# Mutating a minibinder against a Sphingomonadales DUF559 domain

Target, a DUF559 domain-containing protein from Sphingomonadales: MTLPEVLLWQLLKSRPTGLKFRKQHPIGDLVADFYCDATKTVIEVDGVVHDLGTQPESDLKRDTVLRARGYRVVRIPAVEVLRDPTAMVEAILAACHSAPPPSALRAATSPGGGGS

Starting design, a 64-residue minibinder: MPSLKEKYRDRPDITFEEFKRAARARGLIDAAPYGSDGYWTNYVLNYAAWARFKRDAEELRRAQ

Co-folded model of the target and the binder:
């Protein structure tokens, strides 16, 4: 849809590291910009058009609902995608591959387990 | 305190944990606690900044 979303999708659609992403994916009555089912990761790109696409209170309620349903929520400013789409995809993939929080799954080691 | 670029310009091998520690000490990134609402958002933003920093450091090293 937007340029930042198009840039991300061009990279995510190739199934990087074997992960499959969907675009404009419905979750109940919400629509996620991108979604990885294997890791339950929702990616929201905060729009360049603040008066149409971003309402802070609405975003917080949306994120709270998604997290309550067990999703990881990543909310990315559009300008950060435009700055370096490749680095952003690398970061999204790293988050997808990270161990879930202890409250959702038992952590393997303290403090917090693996990470780069 | 020197800027990240000044201190680490010749360290394209800086790790993610080292980068986060140095950036946090300089007020450049937030530390969202595990399980908090902003944890994964901050993880992704910090990781992207680190990836860009490493690439910029590598390019500068090659230019010299």
């Amino acid at each position: 849809m937007t340029l930042p979303e198009v840039l991300l999708w061009q990279l995510l659609k190739s199934r990087p590291t074997g992960l499959k992403f969907r675009k404009q994916h419905p979750i109940g009555d919400l629509v996620a910009d991108f979604y990885c089912d294997a890791t339950k990761t929702v990616i929201e790109v905060d729009g360049v058009v603040h008066d149409l696409g971003t309402q802070p209170e609405s975003d917080l309620k949306r994120d709270t609902v998604l997290r309550a349903r067990g999703y990881r929520v990543v909310r990315i400013p559009a300008v950060e995608v435009l700055r370096d789409p490749t680095a952003m995809v690398e970061a999204i993939l790293a988050a997808c591959h990270s161990a879930p929080p202890p409250s959702a799954l038992r952590a393997a080691t303290s403090p917090g387990g693996g990470g780069s | 305190m020197p800027s990240l670029k000044e201190k680490y310009r010749d360290r394209p091998d800086i790790t993610f944990e080292e980068f986060k520690r140095a950036a946090r000490a300089r007020g450049l990134i937030d530390a969202a606690p595990y399980g908090s609402d902003g944890y994964w958002t901050n993880y992704v933003l910090n990781y992207a900044a680190w990836a860009r920093f490493k690439r910029d450091a590598e390019e500068l090293r090659r230019a010299q």

The site on the target was largely helical. It ran from Glu80, Arg83 and Asp84 along a stretch rich in small side chains, including Ala87, Ala91, Ala94 and Ala95. Beside it lay a strand, Arg72 to Pro77, and another helix carrying Arg67. The starting binder met this surface mainly with helix 3 and the loop before it.

All structures and outcomes here were computed with a structural model, and remain plausible but untested predictions.

## 1. D37E and Y47K

This mutant was predicted to bind about as well as the starting design, which remained the running best. In the binder's loop, Glu37 kept the backbone hydrogen bond to target Arg67 but lost the salt bridge. On helix 3, Lys47 still lay against target Ala91 and Ala94, though not Glu90. Lysine's hydrocarbon stem probably replaced part of the tyrosine ring.

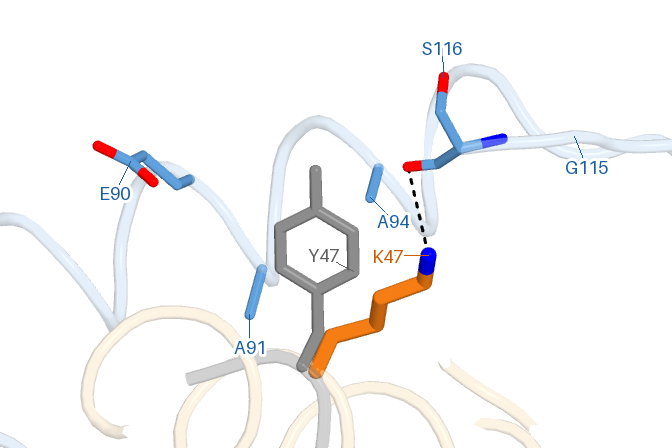
Y47K near target Glu90, Ala91 and Ala94, with the old side chain gray, the new one orange and target residues blue. These views use one predicted model apiece and draw its polar contacts as dashes; the description keeps to bonds found in a majority of the models.

## 2. E17D and Y34M

These mutations were predicted to be harmless, and the running best stood. Binder Glu17, on helix 2, had only grazed target Ser116, and Asp17 made no lasting contact. In the loop, Met34 gave up Tyr34's packing against target Pro100 and Pro101, while binder Trp40 picked up Pro101. The tyrosine's contacts appeared dispensable.

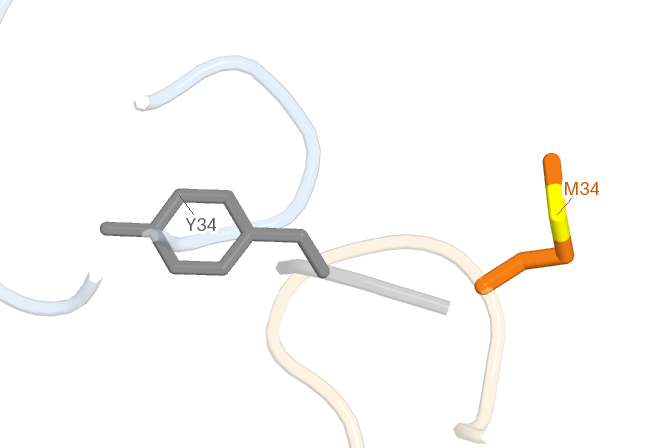
Y34M, with the old binder laid onto the new pose and no target residue close enough to draw.

## 3. Y34M and W40Q

Predicted affinity fell, and the mutant was dropped. On helix 3, Trp40 had spanned target Arg72, Ala95 and Ser98, whereas Gln40 reached only Arg72. The pose shifted, and binder Val44 lost target Ile92. Since Y34M had been tolerated in mutant 2, the likelier cause was replacing a broad aromatic ring with a narrow, polar side chain.

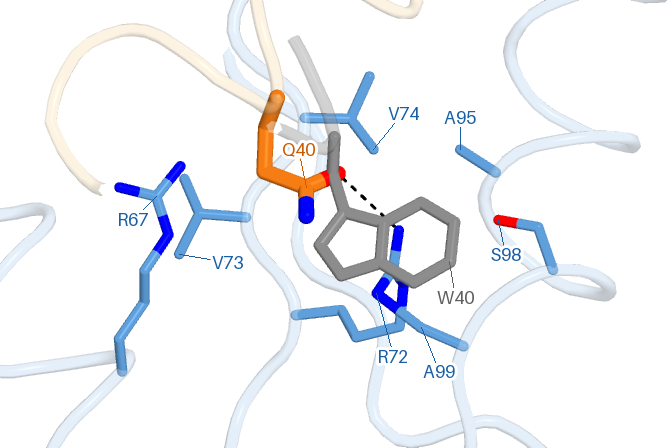
W40Q among target Arg72, Val74, Ala95 and Ser98.

## 4. K20L and A31G

Predicted binding was essentially unchanged, and neither mutation was kept. Binder positions 20, on helix 2, and 31, in the loop, had no stable target contact before or after. The pose moved and binder Trp40 gained target Pro100, without evident benefit.

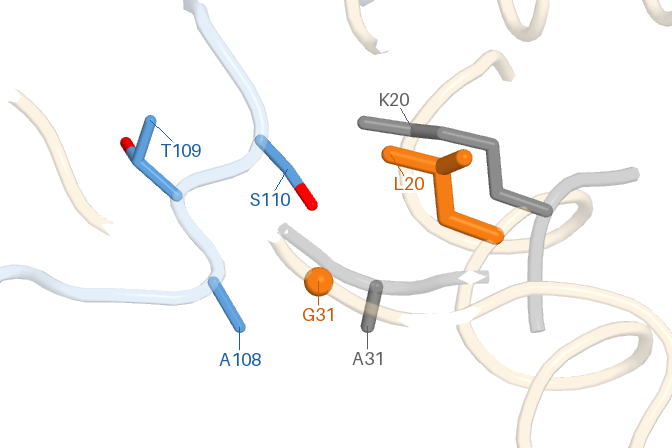
K20L and A31G with target Ala108, Thr109 and Ser110.

## 5. D37E and A48S

The pair was predicted to be harmless, leaving the running best in place. Binder Glu37 again held the backbone hydrogen bond to target Arg67 without a salt bridge. On helix 3, Ser48 sat against target Ala87 and Met88 just as alanine had, so a small hydroxyl group seemed to fit there.

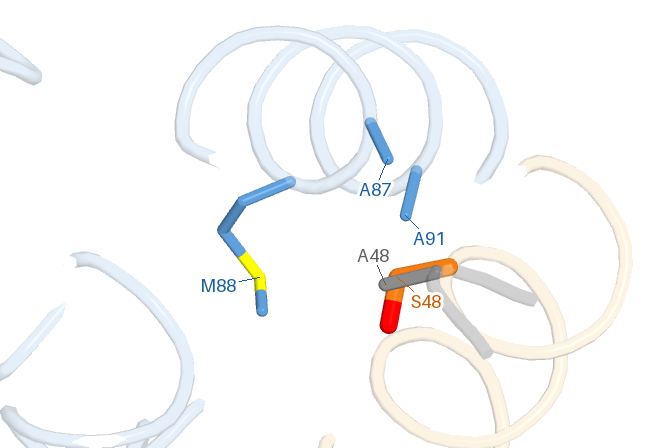
A48S beside target Ala87, Met88 and Ala91.

## 6. E17D and V44A

This mutant was predicted to weaken binding and was set aside. Val44, on helix 3, had nestled among target Val74, Ile76, Ala91 and Ile92, where strand met helix. Ala44 touched only Ala91. With E17D already tolerated in mutant 2, the loss probably came from leaving this hydrophobic hollow underfilled.

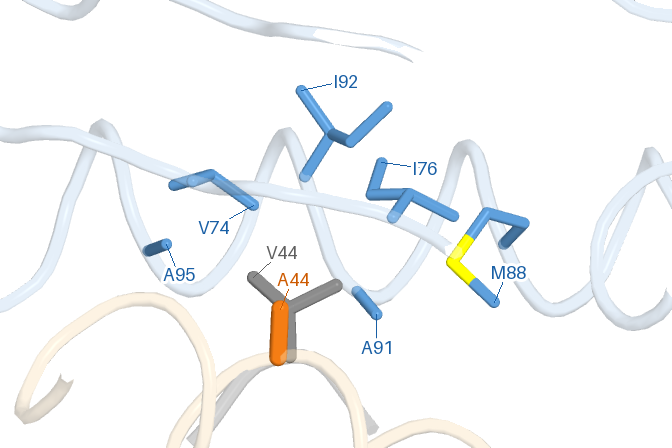
V44A facing target Val74, Ile76, Ala91 and Ile92.

## 7. F16T and W40F

Predicted affinity fell sharply, and the mutant was discarded. The model could not place it reliably, so its contacts were unknown. Phenylalanine offered less surface than binder Trp40 had laid across target Arg72, Ala95 and Ser98. Binder Phe16 had no steady hold on the target, but may have supported the fold from helix 2. Either mutation could have been responsible.

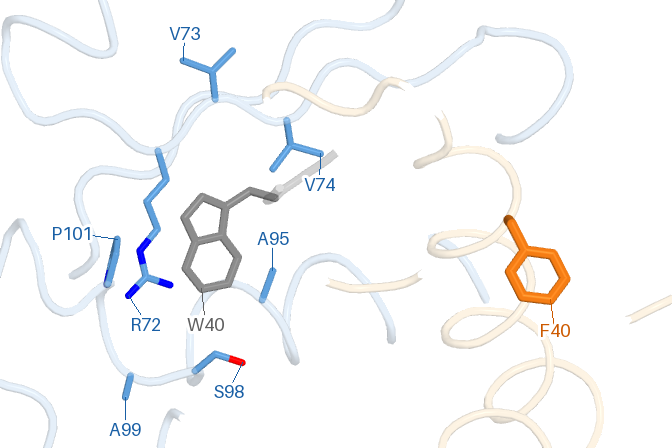
W40F laid onto the earlier design's pose, near target Arg72, Ala95 and Ser98.

## 8. F16L and Y47L

Together these were predicted to be harmful, so the running best stayed. Binder Leu47 retained target Ala91 but lost Glu90 and Ala94, which lysine had still reached in mutant 1. Binder Leu16, like Phe16, made no steady target contact. Thinner coverage of the target helix or a disturbed binder core could explain the decline.

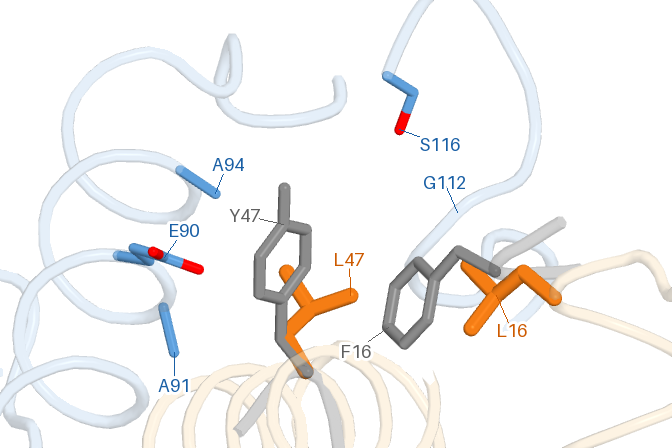
Y47L and F16L with target Glu90, Ala91 and Ala94.

## 9. A32L and A51I

This mutant was predicted to strengthen binding and became the running best. On helix 3, Ala51 had only brushed target Ala87 and Glu90, while Ile51 packed against Ala87. A larger hydrophobic side chain plausibly closed the gap over that small residue. Binder Leu32, in the loop, gained no target contact, though its contribution could not be separated.

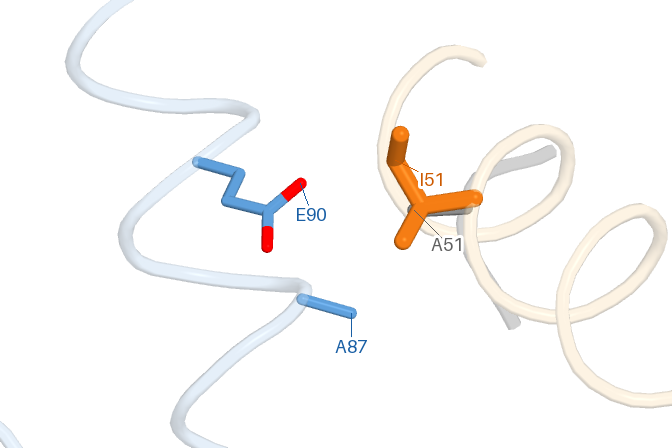
A51I beside target Ala87 and Glu90.

## 10. W40Y and I51K

Predicted affinity held roughly level, and the mutations were not adopted. Binder Tyr40 kept target Arg72 but lost Ala95 and Ser98, and Lys51 only skimmed Ala87 and Glu90. The contacts did not explain why these losses cost so little. They did caution against treating either tryptophan or isoleucine as indispensable.

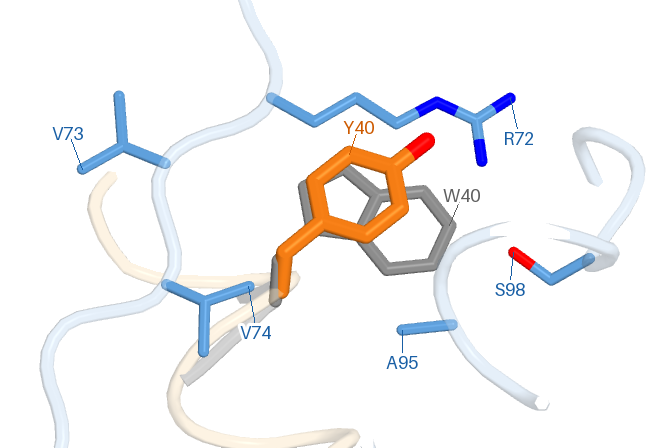
W40Y near target Arg72, Ala95 and Ser98.

## 11. T41F and V44F

These mutations were predicted to weaken binding severely and were rejected. No trustworthy pose emerged. On helix 3, Thr41 had hydrogen-bonded to the backbone of target Arg75, and Val44 had fitted against target Val74, Ala91 and Ile92. Phenylalanine has no side-chain hydrogen-bonding group, and the rings probably crowded this close-fitting region.

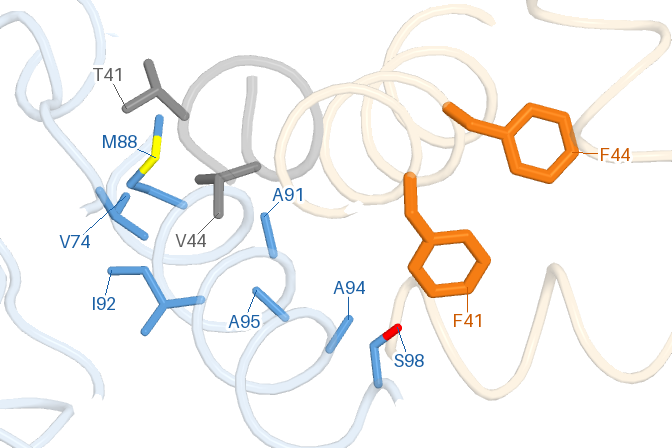
V44F and T41F laid onto the earlier design's pose, near target Val74, Ala91 and Ile92.

## 12. Y34H and R55Y

A steep fall in predicted affinity ruled this mutant out, and its pose was uncertain. In the running best, binder Tyr34 no longer contacted the target steadily. Arg55, on helix 3, formed salt bridges with target Asp84 and Glu90 and rested on Thr86. Losing the positive charge at that acidic patch was the more plausible cause.

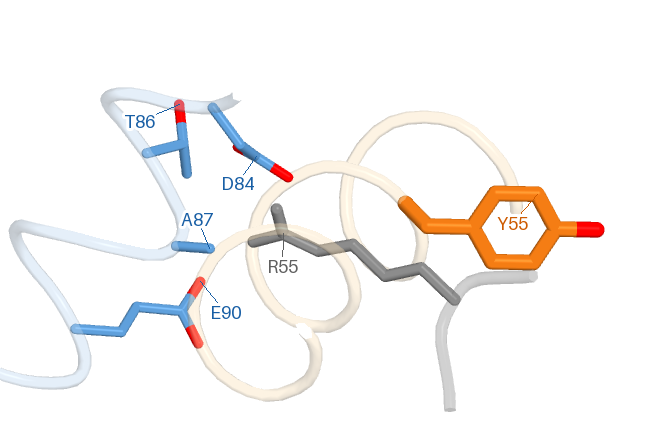
R55Y laid onto the earlier design's pose, near target Asp84, Thr86 and Glu90.

## 13. Y34D, Y39S and T41D

The combination was predicted to be very harmful and was not kept. Binder Asp34 made no steady contact, and Ser39, on helix 3, merely grazed target Pro101 and Ser103. Binder Asp41 preserved the hydrogen bond to the backbone of target Arg75 and also packed against that residue. However, the pose shifted, separating binder Tyr47 from target Glu90 and binder Arg52 from target Arg83. No single mutation could be blamed.

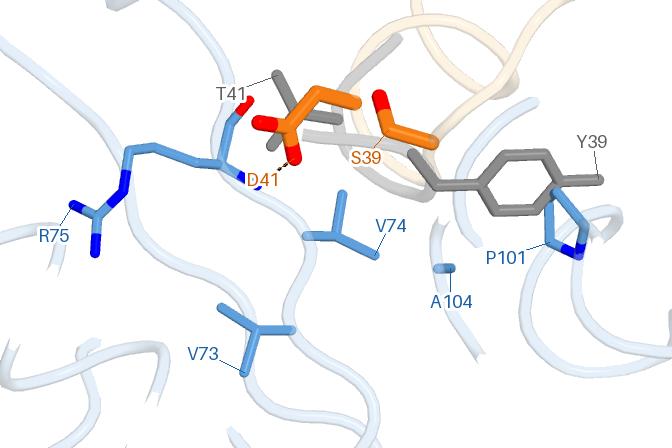
T41D and Y39S with target Val73, Val74, Arg75 and Pro101.

## 14. R24A and Y47K

Predicted affinity rose, and this mutant took over as the running best. Binder position 24, on helix 2, stayed clear of the interface. Lys47 lay on target Ala91 and Ala94 without contacting Glu90, so a salt bridge did not explain the gain. Binder Ile51 gained target Ala91, while binder Ala48 lost Ala87. Because Y47K had been part of a neutral pair in mutant 1, the benefit may have depended on Ile51 or on R24A.

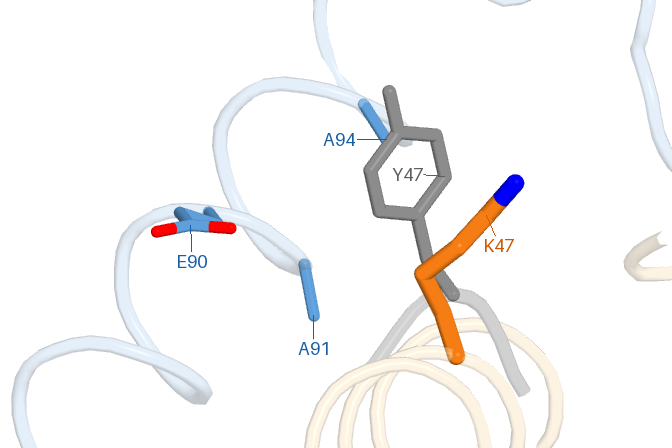
Y47K beside target Glu90, Ala91 and Ala94.

## 15. V44I and R55N

Binding was predicted to weaken greatly, and the running best was retained. Binder Ile44 kept valine's contacts and added target Ala95, but binder Thr41 lost a hydrogen bond to the backbone of target Val73. The short, neutral Asn55 gave up the salt bridge to target Asp84. That loss seemed the likelier cause, although the bulkier isoleucine may also have nudged the helix.

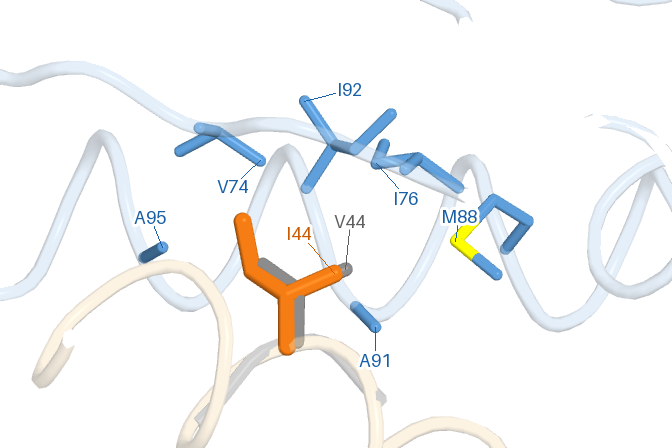
V44I among target Val74, Ala91, Ile92 and Ala95.

## 16. Y39N and R55S

This pair was predicted to be strongly harmful and was discarded. Binder position 39 had no steady target contact with either side chain. Ser55 could not replace the salt bridge to target Asp84, and a new hydrogen bond from binder Tyr43 to target Ser98 did not compensate. Each replacement of Arg55 had now accompanied a large decline, suggesting that its charge and reach mattered, though it was never mutated alone.

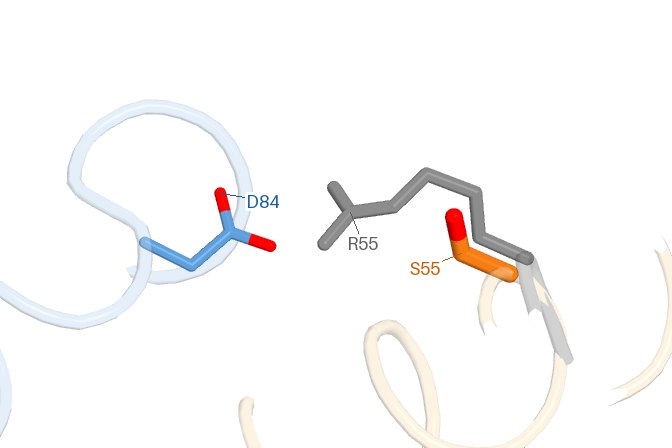
R55S opposite target Asp84.

## 17. T41E and Y43L

Predicted affinity fell far below that of the running best, which stayed. Binder Glu41 kept the hydrogen bond to the backbone of target Arg75 but lost the one to Val73. It gained a salt bridge with target Arg67, yet also brought its negative charge near target Asp63. On helix 3, Leu43 covered target Ala95 but not Ala94, where tyrosine had covered both. Repulsion and reduced packing may each have contributed.

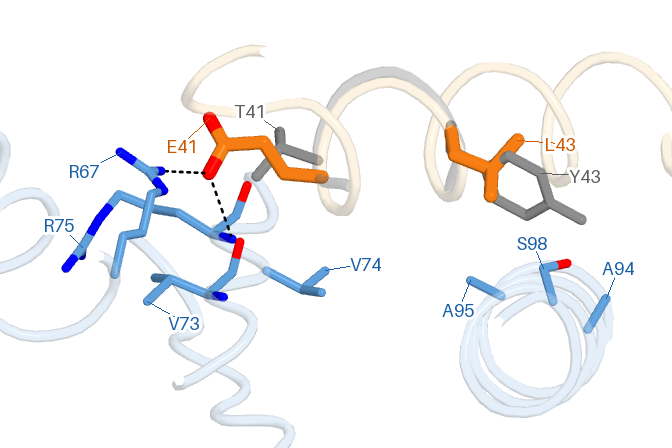
T41E and Y43L with target Arg67, Val73, Arg75, Ala94 and Ala95.

## 18. E17R, A48E and R52L

These mutations were predicted to weaken binding drastically and were dropped. No dependable pose was found. Binder Glu17 had been away from the interface, but Ala48 had sat against target Met88, probably with little room for a charged glutamate. Arg52, on helix 3, had packed against target Arg83 and Asp84. Leucine would have removed the like-charge pairing with Arg83, but any such relief did not rescue the mutant.

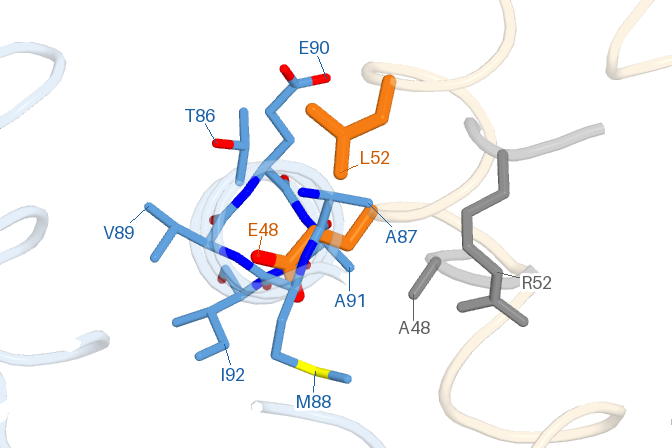
R52L and A48E laid onto the earlier design's pose, near target Ala87, Met88 and Ala91.

## 19. K5A, D37E and W50Y

This mutant was predicted to strengthen binding and became the running best. Binder Asp37 had by then only grazed target Arg67, whereas the longer Glu37 formed a salt bridge with it. Binder Trp40 also gained target Ala99. Positions 5, on helix 1, and 50, on helix 3, made no steady target contact. The salt bridge was a plausible source of the gain, but D37E had not formed it in mutants 1 and 5, so its value seemed to depend on context.

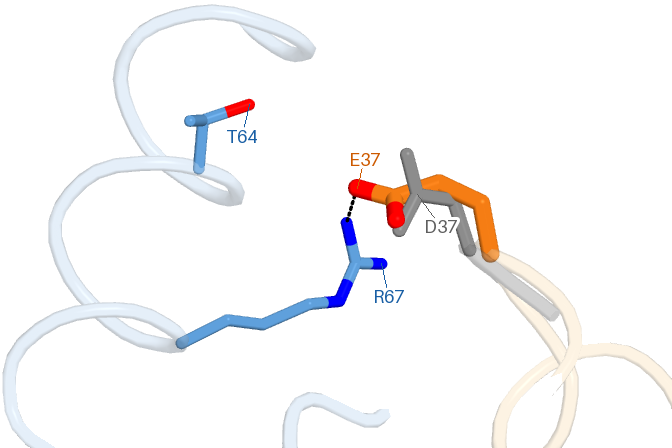
D37E near target Thr64 and Arg67.

## The overall best design

Mutant 19 was the overall best, with a confidently modelled interface and far stronger predicted binding than the starting design. It carried K5A, R24A, A32L, D37E, Y47K, W50Y and A51I.

Final sequence: MPSLAEKYRDRPDITFEEFKRAAAARGLIDALPYGSEGYWTNYVLNKAAYIRFKRDAEELRRAQ

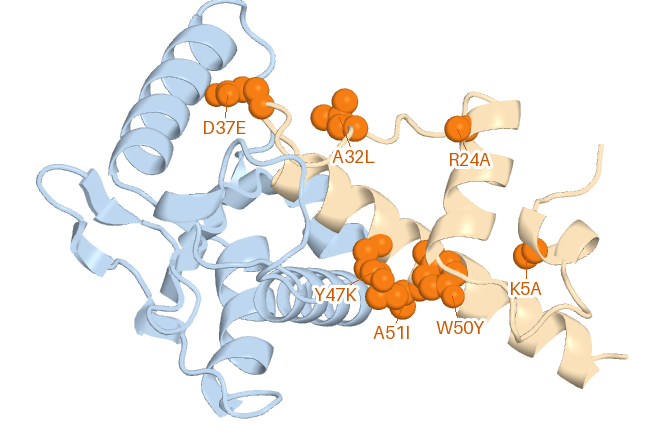
The final complex, with the target pale blue, the binder pale orange and side chains that differ from the start as orange spheres.

## What this target wants from a binder

The predictions favored a helix laid along the target's alanine-rich face and neighboring strand. At its center, binder Val44 filled the hollow by target Val74, Ala91 and Ile92, and mutants with smaller or larger residues there fared worse. Binder Thr41 supplied a compact, neutral hydrogen-bonding group for the backbone of target Arg75. Position 48 suited a small residue, alanine or serine, against target Met88.

Around this center, the predictions favored broad or long side chains. Binder Trp40 spanned target Arg72 to Ala99, with tyrosine tolerated in one mutant. Binder Tyr43 covered target Ala94 and Ala95, lysine or tyrosine at 47 covered Ala91 and Ala94, and Ile51 covered Ala87, although lysine was also tolerated there.

Complementary charges held the ends. Binder Arg55 paired with target Asp84, the best-supported of these pairings, while in the final model binder Arg52 paired with target Glu80 and binder Glu37 with target Arg67.

The predictions argued against removing Arg55, placing bulky or acidic residues at 41, resizing Val44, or using glutamine or phenylalanine at 40. Leucine at 43 or 47, glutamate at 48 and replacements of Phe16 or Arg52 also appeared only in poorer mutants. Because mutations always came in groups, these preferences remained inferences.